Scientist: The target is a Planctomycetota protein containing a methylated-DNA-[protein]-cysteine S-methyltransferase DNA binding domain: MASTRAAEVAEVLWELKRAGKVATYTAIARRAGFSAGANGRAMKACLKTIRRDWPHLQWWRAISDDKTVKAGGEQEGHLKEIGIEPSGDPQDGRASLIVEDEAVMNWEAAEETEAAELG

The starting nanobody, numbered sequentially like the target, is: QVQLVESGGGSVQAGGSLRLSCAASGSTAYIKVMGWFRQAPGKEREGVAALITESGTTYYANSVKGRFTVSLDNAKNTVYLQMNSLKPEDTALYYCAARFLLRKGYLNPNRYFYWGQGTQVTVSA

Predicted starting complex, target first:
């Protein structure tokens, strides 16, 4: 059960890597066909499994719905490398992110392009 | 993790037949779609055939319909591509691919997460 969801989330993360984009827990879960749960609990469980079983995927492209990260943490570092910067001073050890619309995955646009290619 | 290993490639004269195999190992229970793709030198990778593992539903590129058949042996986690009436334009490196999400684009290589190393098929006139 939990491992099946993690596999679907892993493929969504792979889609994000190919597109160079990020997505919120809620958006990723919807793409994979489930609910992220209260405080993203289901997604956090999936990400833990993914870090263990698919260590080559870029788990850090999944961002919490409140768009915060652990200040000074691994995810913050990865996001900075692709141009997503923290904003202001950390609150309770978490930094808010400036996430431009262009950085966020848009599956509708990608699927329209793919459909046109297959004809 | 999923590993895909193709086999069965080779050289054959036009009109001949070949059967490709793709053995899947690892987390194979997650695989929802298996696909065959091919790439000729200097060309983009293109979809050939695909199979939805649960239903057995198949899809084919127009250029291979009636000549190629994709099938699955669940017991061996192996998908096959039977290629009949081969033509020189079928010459390519053939890839097996797999994906975990069940969505449209079954012949679109950009929708496939896992790939094999490929097996060469050469069809001489």
């Amino acid at each position: 059960m939990a491992s099946t969801r993690a596999a679907e989330v892993a493929e969504v993360l792979w889609e994000l890597k190919r597109a160079g984009k990020v997505a919120t827990y809620t958006a990723i879960a919807r793409r994979a066909g489930f609910s992220a749960g209260a405080n993203g609990r289901a997604m956090k469980a999936c990400l833990k499994t993914i870090r263990r079983d698919w260590p080559h995927l870029q788990w850090w492209r999944a961002i919490s719905d409140d768009k915060t990260v652990k200040a000074g943490g691994e995810q913050e570092g990865h996001l900075k490398e692709i141009g997503i910067e923290p904003s202001g001073d950390p609150q309770d050890g978490r930094a808010s992110l400036i996430v431009e619309d262009e950085a966020v995955m848009n599956w509708e646009a990608a699927e329209e392009t793919e459909a046109a290619e297959l004809g | 993790q999923v590993q895909l290993v193709e086999s069965g490639g080779g050289s054959v004269q036009a009109g001949g037949s070949l059967r490709l195999s793709c053995a899947a190992s690892g987390s194979t229970a997650y695989i929802k779609v298996m696909g065959w793709f091919r790439q000729a030198p200097g060309k983009e990778r293109e979809g050939v055939a695909a199979l939805i593992t649960e239903s057995g539903t198949t899809y084919y590129a127009n250029s291979v319909k009636g000549r190629f058949t994709v099938s699955l042996d669940n017991a061996k986690n192996t998908v096959y591509l039977q290629m009949n009436s081969l033509k020189p334009e079928d010459t390519a490196l053939y890839y097996c691919a797999a994906r975990f999400l069940l969505r449209k684009g079954y012949l679109n290589p950009n929708r496939y997460f896992y790939w094999g190393q490929g097996t060469q098929v050469t069809v001489s006139a």

Colleague: All structures and binding effects here are computed predictions, not laboratory measurements.

Scientist: Binder K32, in CDR1, forms a salt bridge with target E8. Is K to H at position 32 affinity-enhancing, affinity-reducing or neutral?

Colleague: Affinity-reducing, in the prediction, and the variant cannot be placed reliably. Shorter and mostly uncharged, histidine probably cannot replace that bridge.

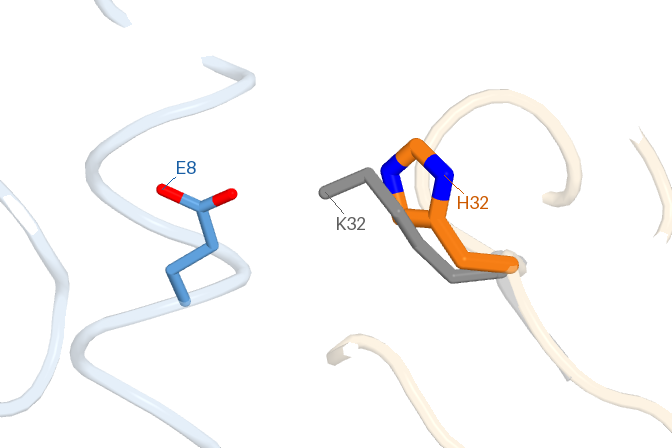
K to H at 32 is overlaid on the earlier pose near target E8, with old side chains gray, new ones orange and target residues blue. Throughout, dashed lines are the polar contacts of just the one model drawn; some don't hold up in repeat predictions, and the text doesn't count them.

Scientist: Binder Y30 rests against target S3, T4 and A7. In CDR3, R99 grazes target E11, while F100 contacts A7 and makes a backbone hydrogen bond to E11. How would Y to A at 30, R to E at 99 and F to L at 100 change engagement?

Colleague: They weaken predicted engagement, leaving the pose uncertain. Glutamate near target E11 may be repelled, but no mutation is isolated.

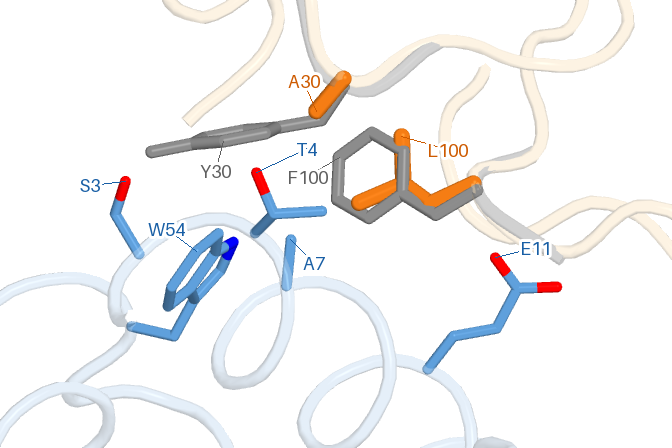
Y to A at 30 and F to L at 100 are overlaid near target T4, A7 and E11.

Scientist: Binder F113, in CDR3, lies against target A10, E11, W14 and L57. What happens to binding with F to M at position 113?

Colleague: It is predicted to rise, making this the running best. Methionine keeps only E11 and W14, and binder N108 and N110 lose some packing. However, binder R99 gains a salt bridge to target E11, and R103 a hydrogen bond to target R31's backbone. Perhaps the flexible side chain lets the loop settle better.

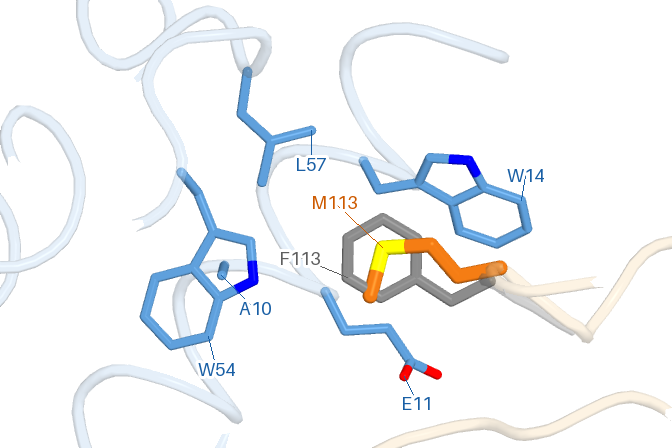
F to M at 113 appears with target A10, E11, W14 and L57.

Scientist: Binder F100 now leans on target A7 and E11. How would you classify F to D at position 100?

Colleague: As strongly affinity-reducing in the model, with no dependable pose. Aspartate likely sacrifices packing while bringing negative charge toward target E8 and E11.

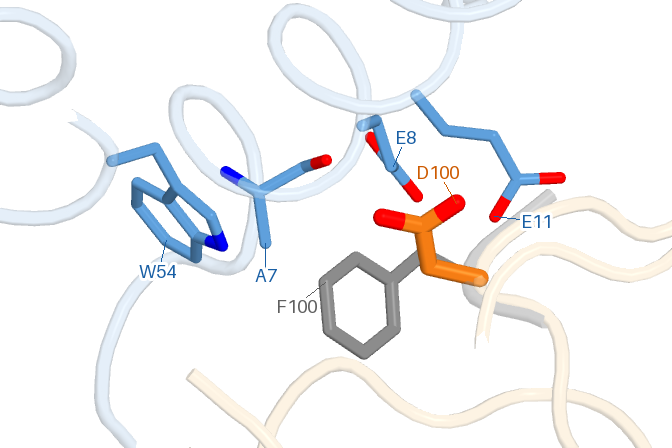
F to D at 100 is overlaid near target A7, E8 and E11.

Scientist: Binder Y30 touches target T4, A7 and W54, while R103 contacts target R31 and bonds to its backbone. How would Y to F at 30 with R to T at 103 change engagement?

Colleague: Predicted engagement is about unchanged, so neither is kept. F30 touches target S3, T4 and A7. T103 still contacts R31 without the hydrogen bond, and binder R99's salt bridge disappears. Relief from two adjacent positive charges may offset those losses.

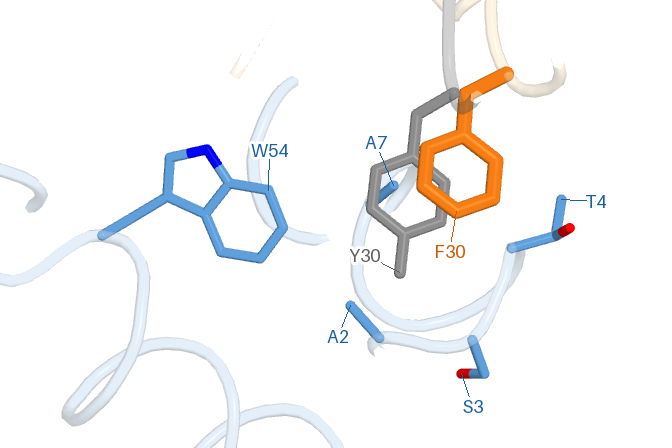
Y to F at 30 appears with target S3, T4, A7 and W54.

Scientist: Binder L101 nestles against target E8, E11 and V12, its backbone bonded to E11. What does L to M at position 101 do?

Colleague: Modelled binding goes up, giving a new running best. Methionine keeps the same contacts, so they don't explain the gain. Elsewhere, binder R111 gains a salt bridge to target E111, while N108 loses packing against target E114.

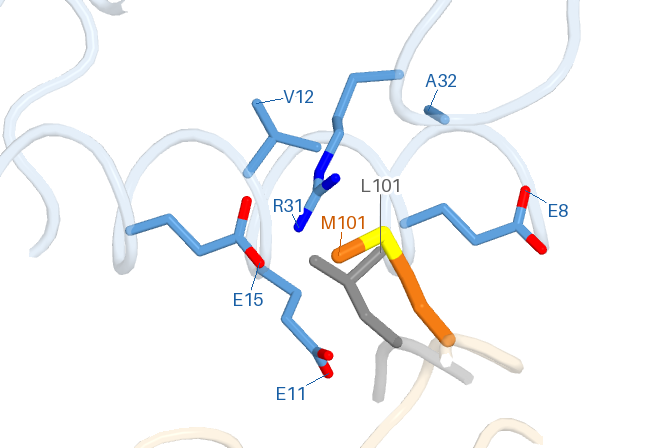
L to M at 101 appears with target E8, E11 and V12.

Scientist: Binder Y30 now covers target S3, T4, A7 and W54. Where would you class Y to P at position 30?

Colleague: As roughly neutral in the prediction, and it isn't kept. Proline only brushes target T4, suggesting that the ring is dispensable here.

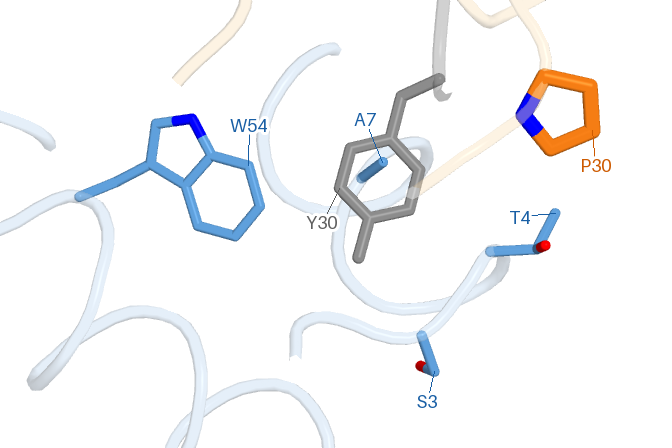
Y to P at 30 appears with target S3, T4, A7 and W54.

Scientist: Binder Y30 has those same contacts, and F100 touches target A7, E11 and W54. How would Y to A at 30 with F to H at 100 affect engagement?

Colleague: They strengthen predicted engagement, and both join the running best. A30 skims target T4 and A7. H100 trades W54 for E8 and retains the backbone bond to E11. A polar ring may suit those glutamates, though the credit can't be divided.

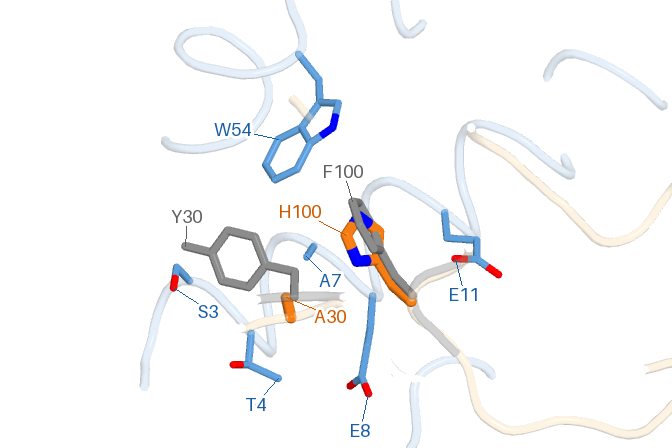
Y to A at 30 and F to H at 100 appear with target T4, A7, E8 and E11.

Scientist: Binder R103 bonds to target R31's backbone, and N108 bonds to target E114 and touches L118. What happens with R to S at 103 and N to Q at 108?

Colleague: Binding is expected to fall. S103 has no lasting contact, and Q108 only grazes L118. Binder N110 picks up a hydrogen bond to E114, apparently too little compensation.

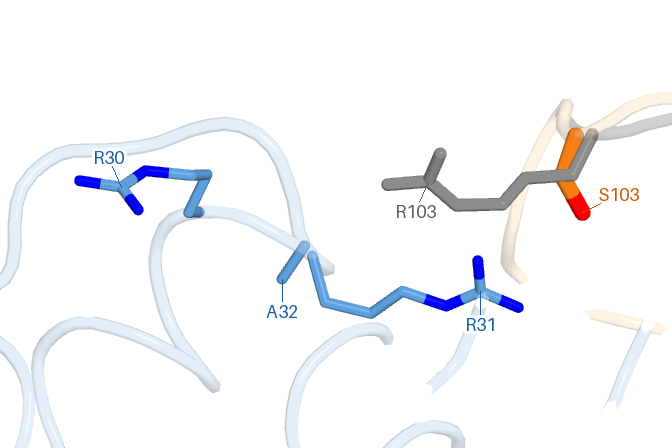
R to S at 103 appears with target R30, R31 and A32.

Scientist: Binder A30 lightly touches target T4 and A7, and R99 grazes target E11. How do you classify A to T at 30 with R to F at 99?

Colleague: As sharply affinity-reducing in the model, with an unresolved pose. Position 30 tolerates varied residues, so I suspect the loss of arginine near E11, though neither mutation is tried alone.

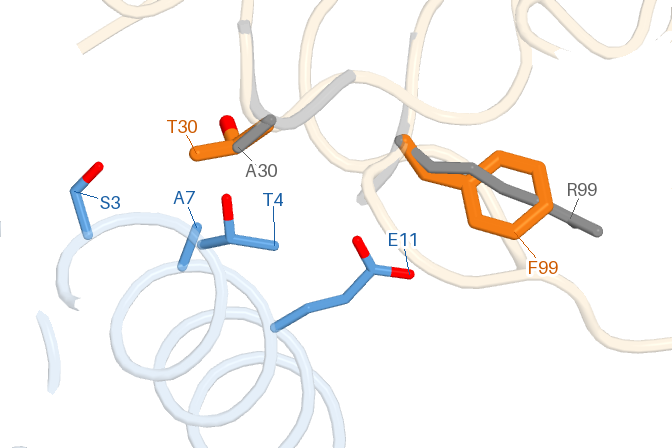
A to T at 30 and R to F at 99 are overlaid near target T4, A7 and E11.

Scientist: Binder S27 has no lasting contact, M101 touches target E8, E11, V12 and R31, and N110's backbone bonds to target R18. How would S to H at 27, M to L at 101 and N to R at 110 alter engagement?

Colleague: Predicted engagement strengthens, and all three enter the running best. H27 hydrogen-bonds to target D53 and rests against W54. L101 retains E8 and E11. R110 keeps its backbone bond and reaches target E114, despite R18's nearby positive charge. The added contacts may outweigh those lost at 101.

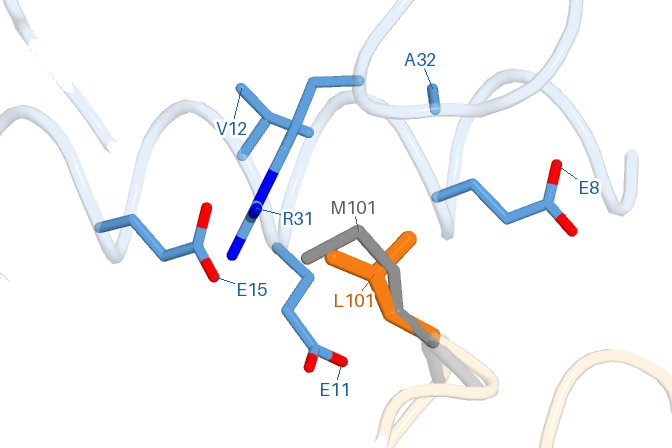
M to L at 101 appears with target E8, E11, V12 and R31.

Scientist: Binder A29 brushes target T4, L101 contacts E8 and E11, and N108 bonds to E114. What follows from A to G at 29, L to I at 101 and N to F at 108?

Colleague: Computed binding goes down. G29 loses contact, while I101 preserves leucine's. F108 lies against target E114 and L118 without the hydrogen bond, and binder H27 loses its bond to D53. Those missing bonds could explain the decline.

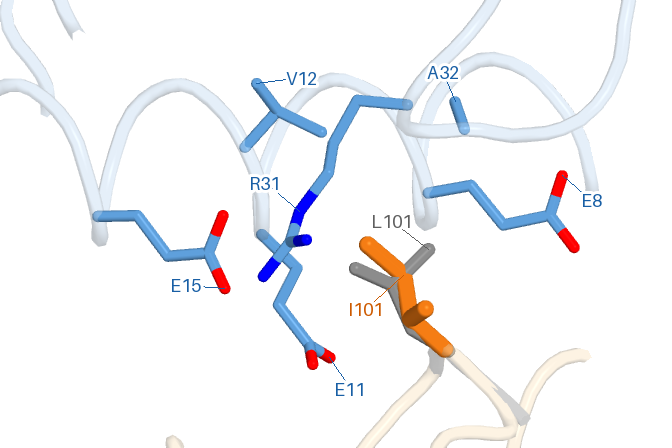
L to I at 101 appears with target E8, E11 and V12.

Scientist: Alongside those L101 and N108 contacts, binder R111 forms salt bridges with target E111 and E114. How would you class L to Y at 101, N to D at 108 and R to Y at 111?

Colleague: As heavily affinity-reducing in the prediction, with no trustworthy pose. Removing a positive charge and adding a negative one probably suits those glutamates poorly, and tyrosine may crowd position 101.

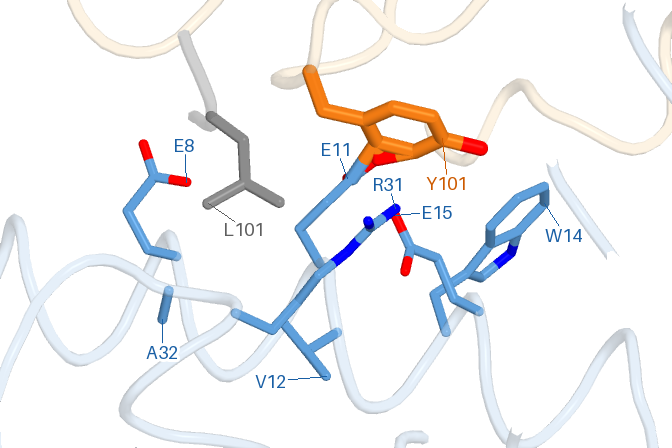
L to Y at 101 appears with target E8, E11, V12 and E15.

Scientist: Binder L101 sits against target E8 and E11, and Y114 hydrogen-bonds to target W54. How would L to A at 101 with Y to P at 114 change engagement?

Colleague: Modelled engagement weakens greatly, and the placement is uncertain. Alanine offers less packing, while proline may lose the bond and distort CDR3. Either could be responsible.

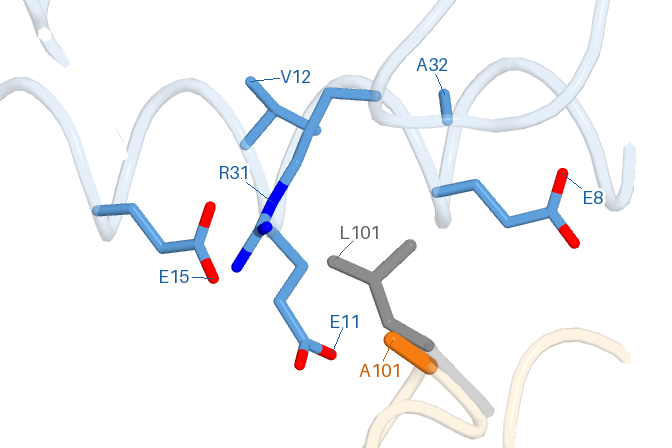
L to A at 101 is overlaid near target E8, E11 and V12.

Scientist: Binder Y112 just reaches target W14. What happens with Y to H at position 112?

Colleague: Predicted binding stays about level, so tyrosine remains. Histidine touches W14 just as lightly, suggesting a peripheral position.

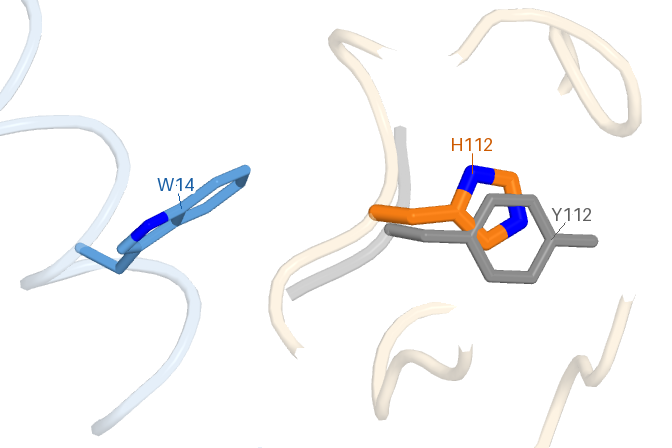
Y to H at 112 appears with target W14.

Scientist: Which design is best overall?

Colleague: The one carrying H27, A30, H100, R110 and M113, with leucine restored at 101. Its interface is confidently modelled, and it is predicted to bind far better than the start: QVQLVESGGGSVQAGGSLRLSCAASGHTAAIKVMGWFRQAPGKEREGVAALITESGTTYYANSVKGRFTVSLDNAKNTVYLQMNSLKPEDTALYYCAARHLLRKGYLNPRRYMYWGQGTQVTVSA

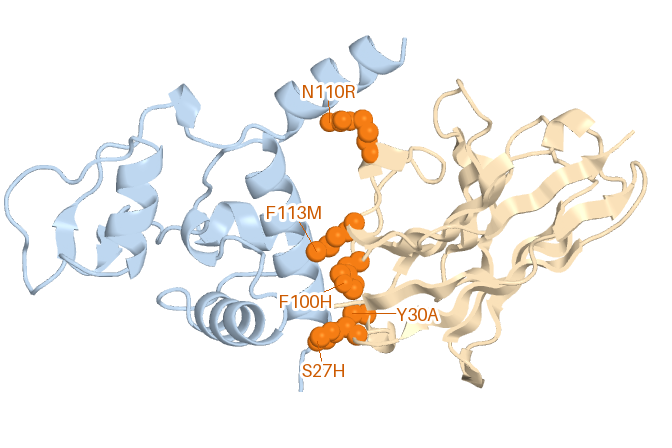
The final complex shows the target pale blue, the binder pale orange and the changed side chains as orange spheres.

Scientist: What does this target want from a binder?

Colleague: The predictions favor positive residues facing its helical glutamates: binder K32 at target E8, R111 at E111 and E114, and probably R99 near E11. Binder positions 100 and 101 hold E11 through their backbones, favoring a ring such as histidine at 100 and leucine or methionine at 101. Methionine at 113 suits target W14.

The favored design also has hydrogen bonds from binder H27 to target D53, N108 to E114 and Y114 to W54, though these positions change only alongside others. Binder positions 30 and 112 appear tolerant. The predictions argue against putting acidic residues near the target's glutamates or giving up the salt bridges to them.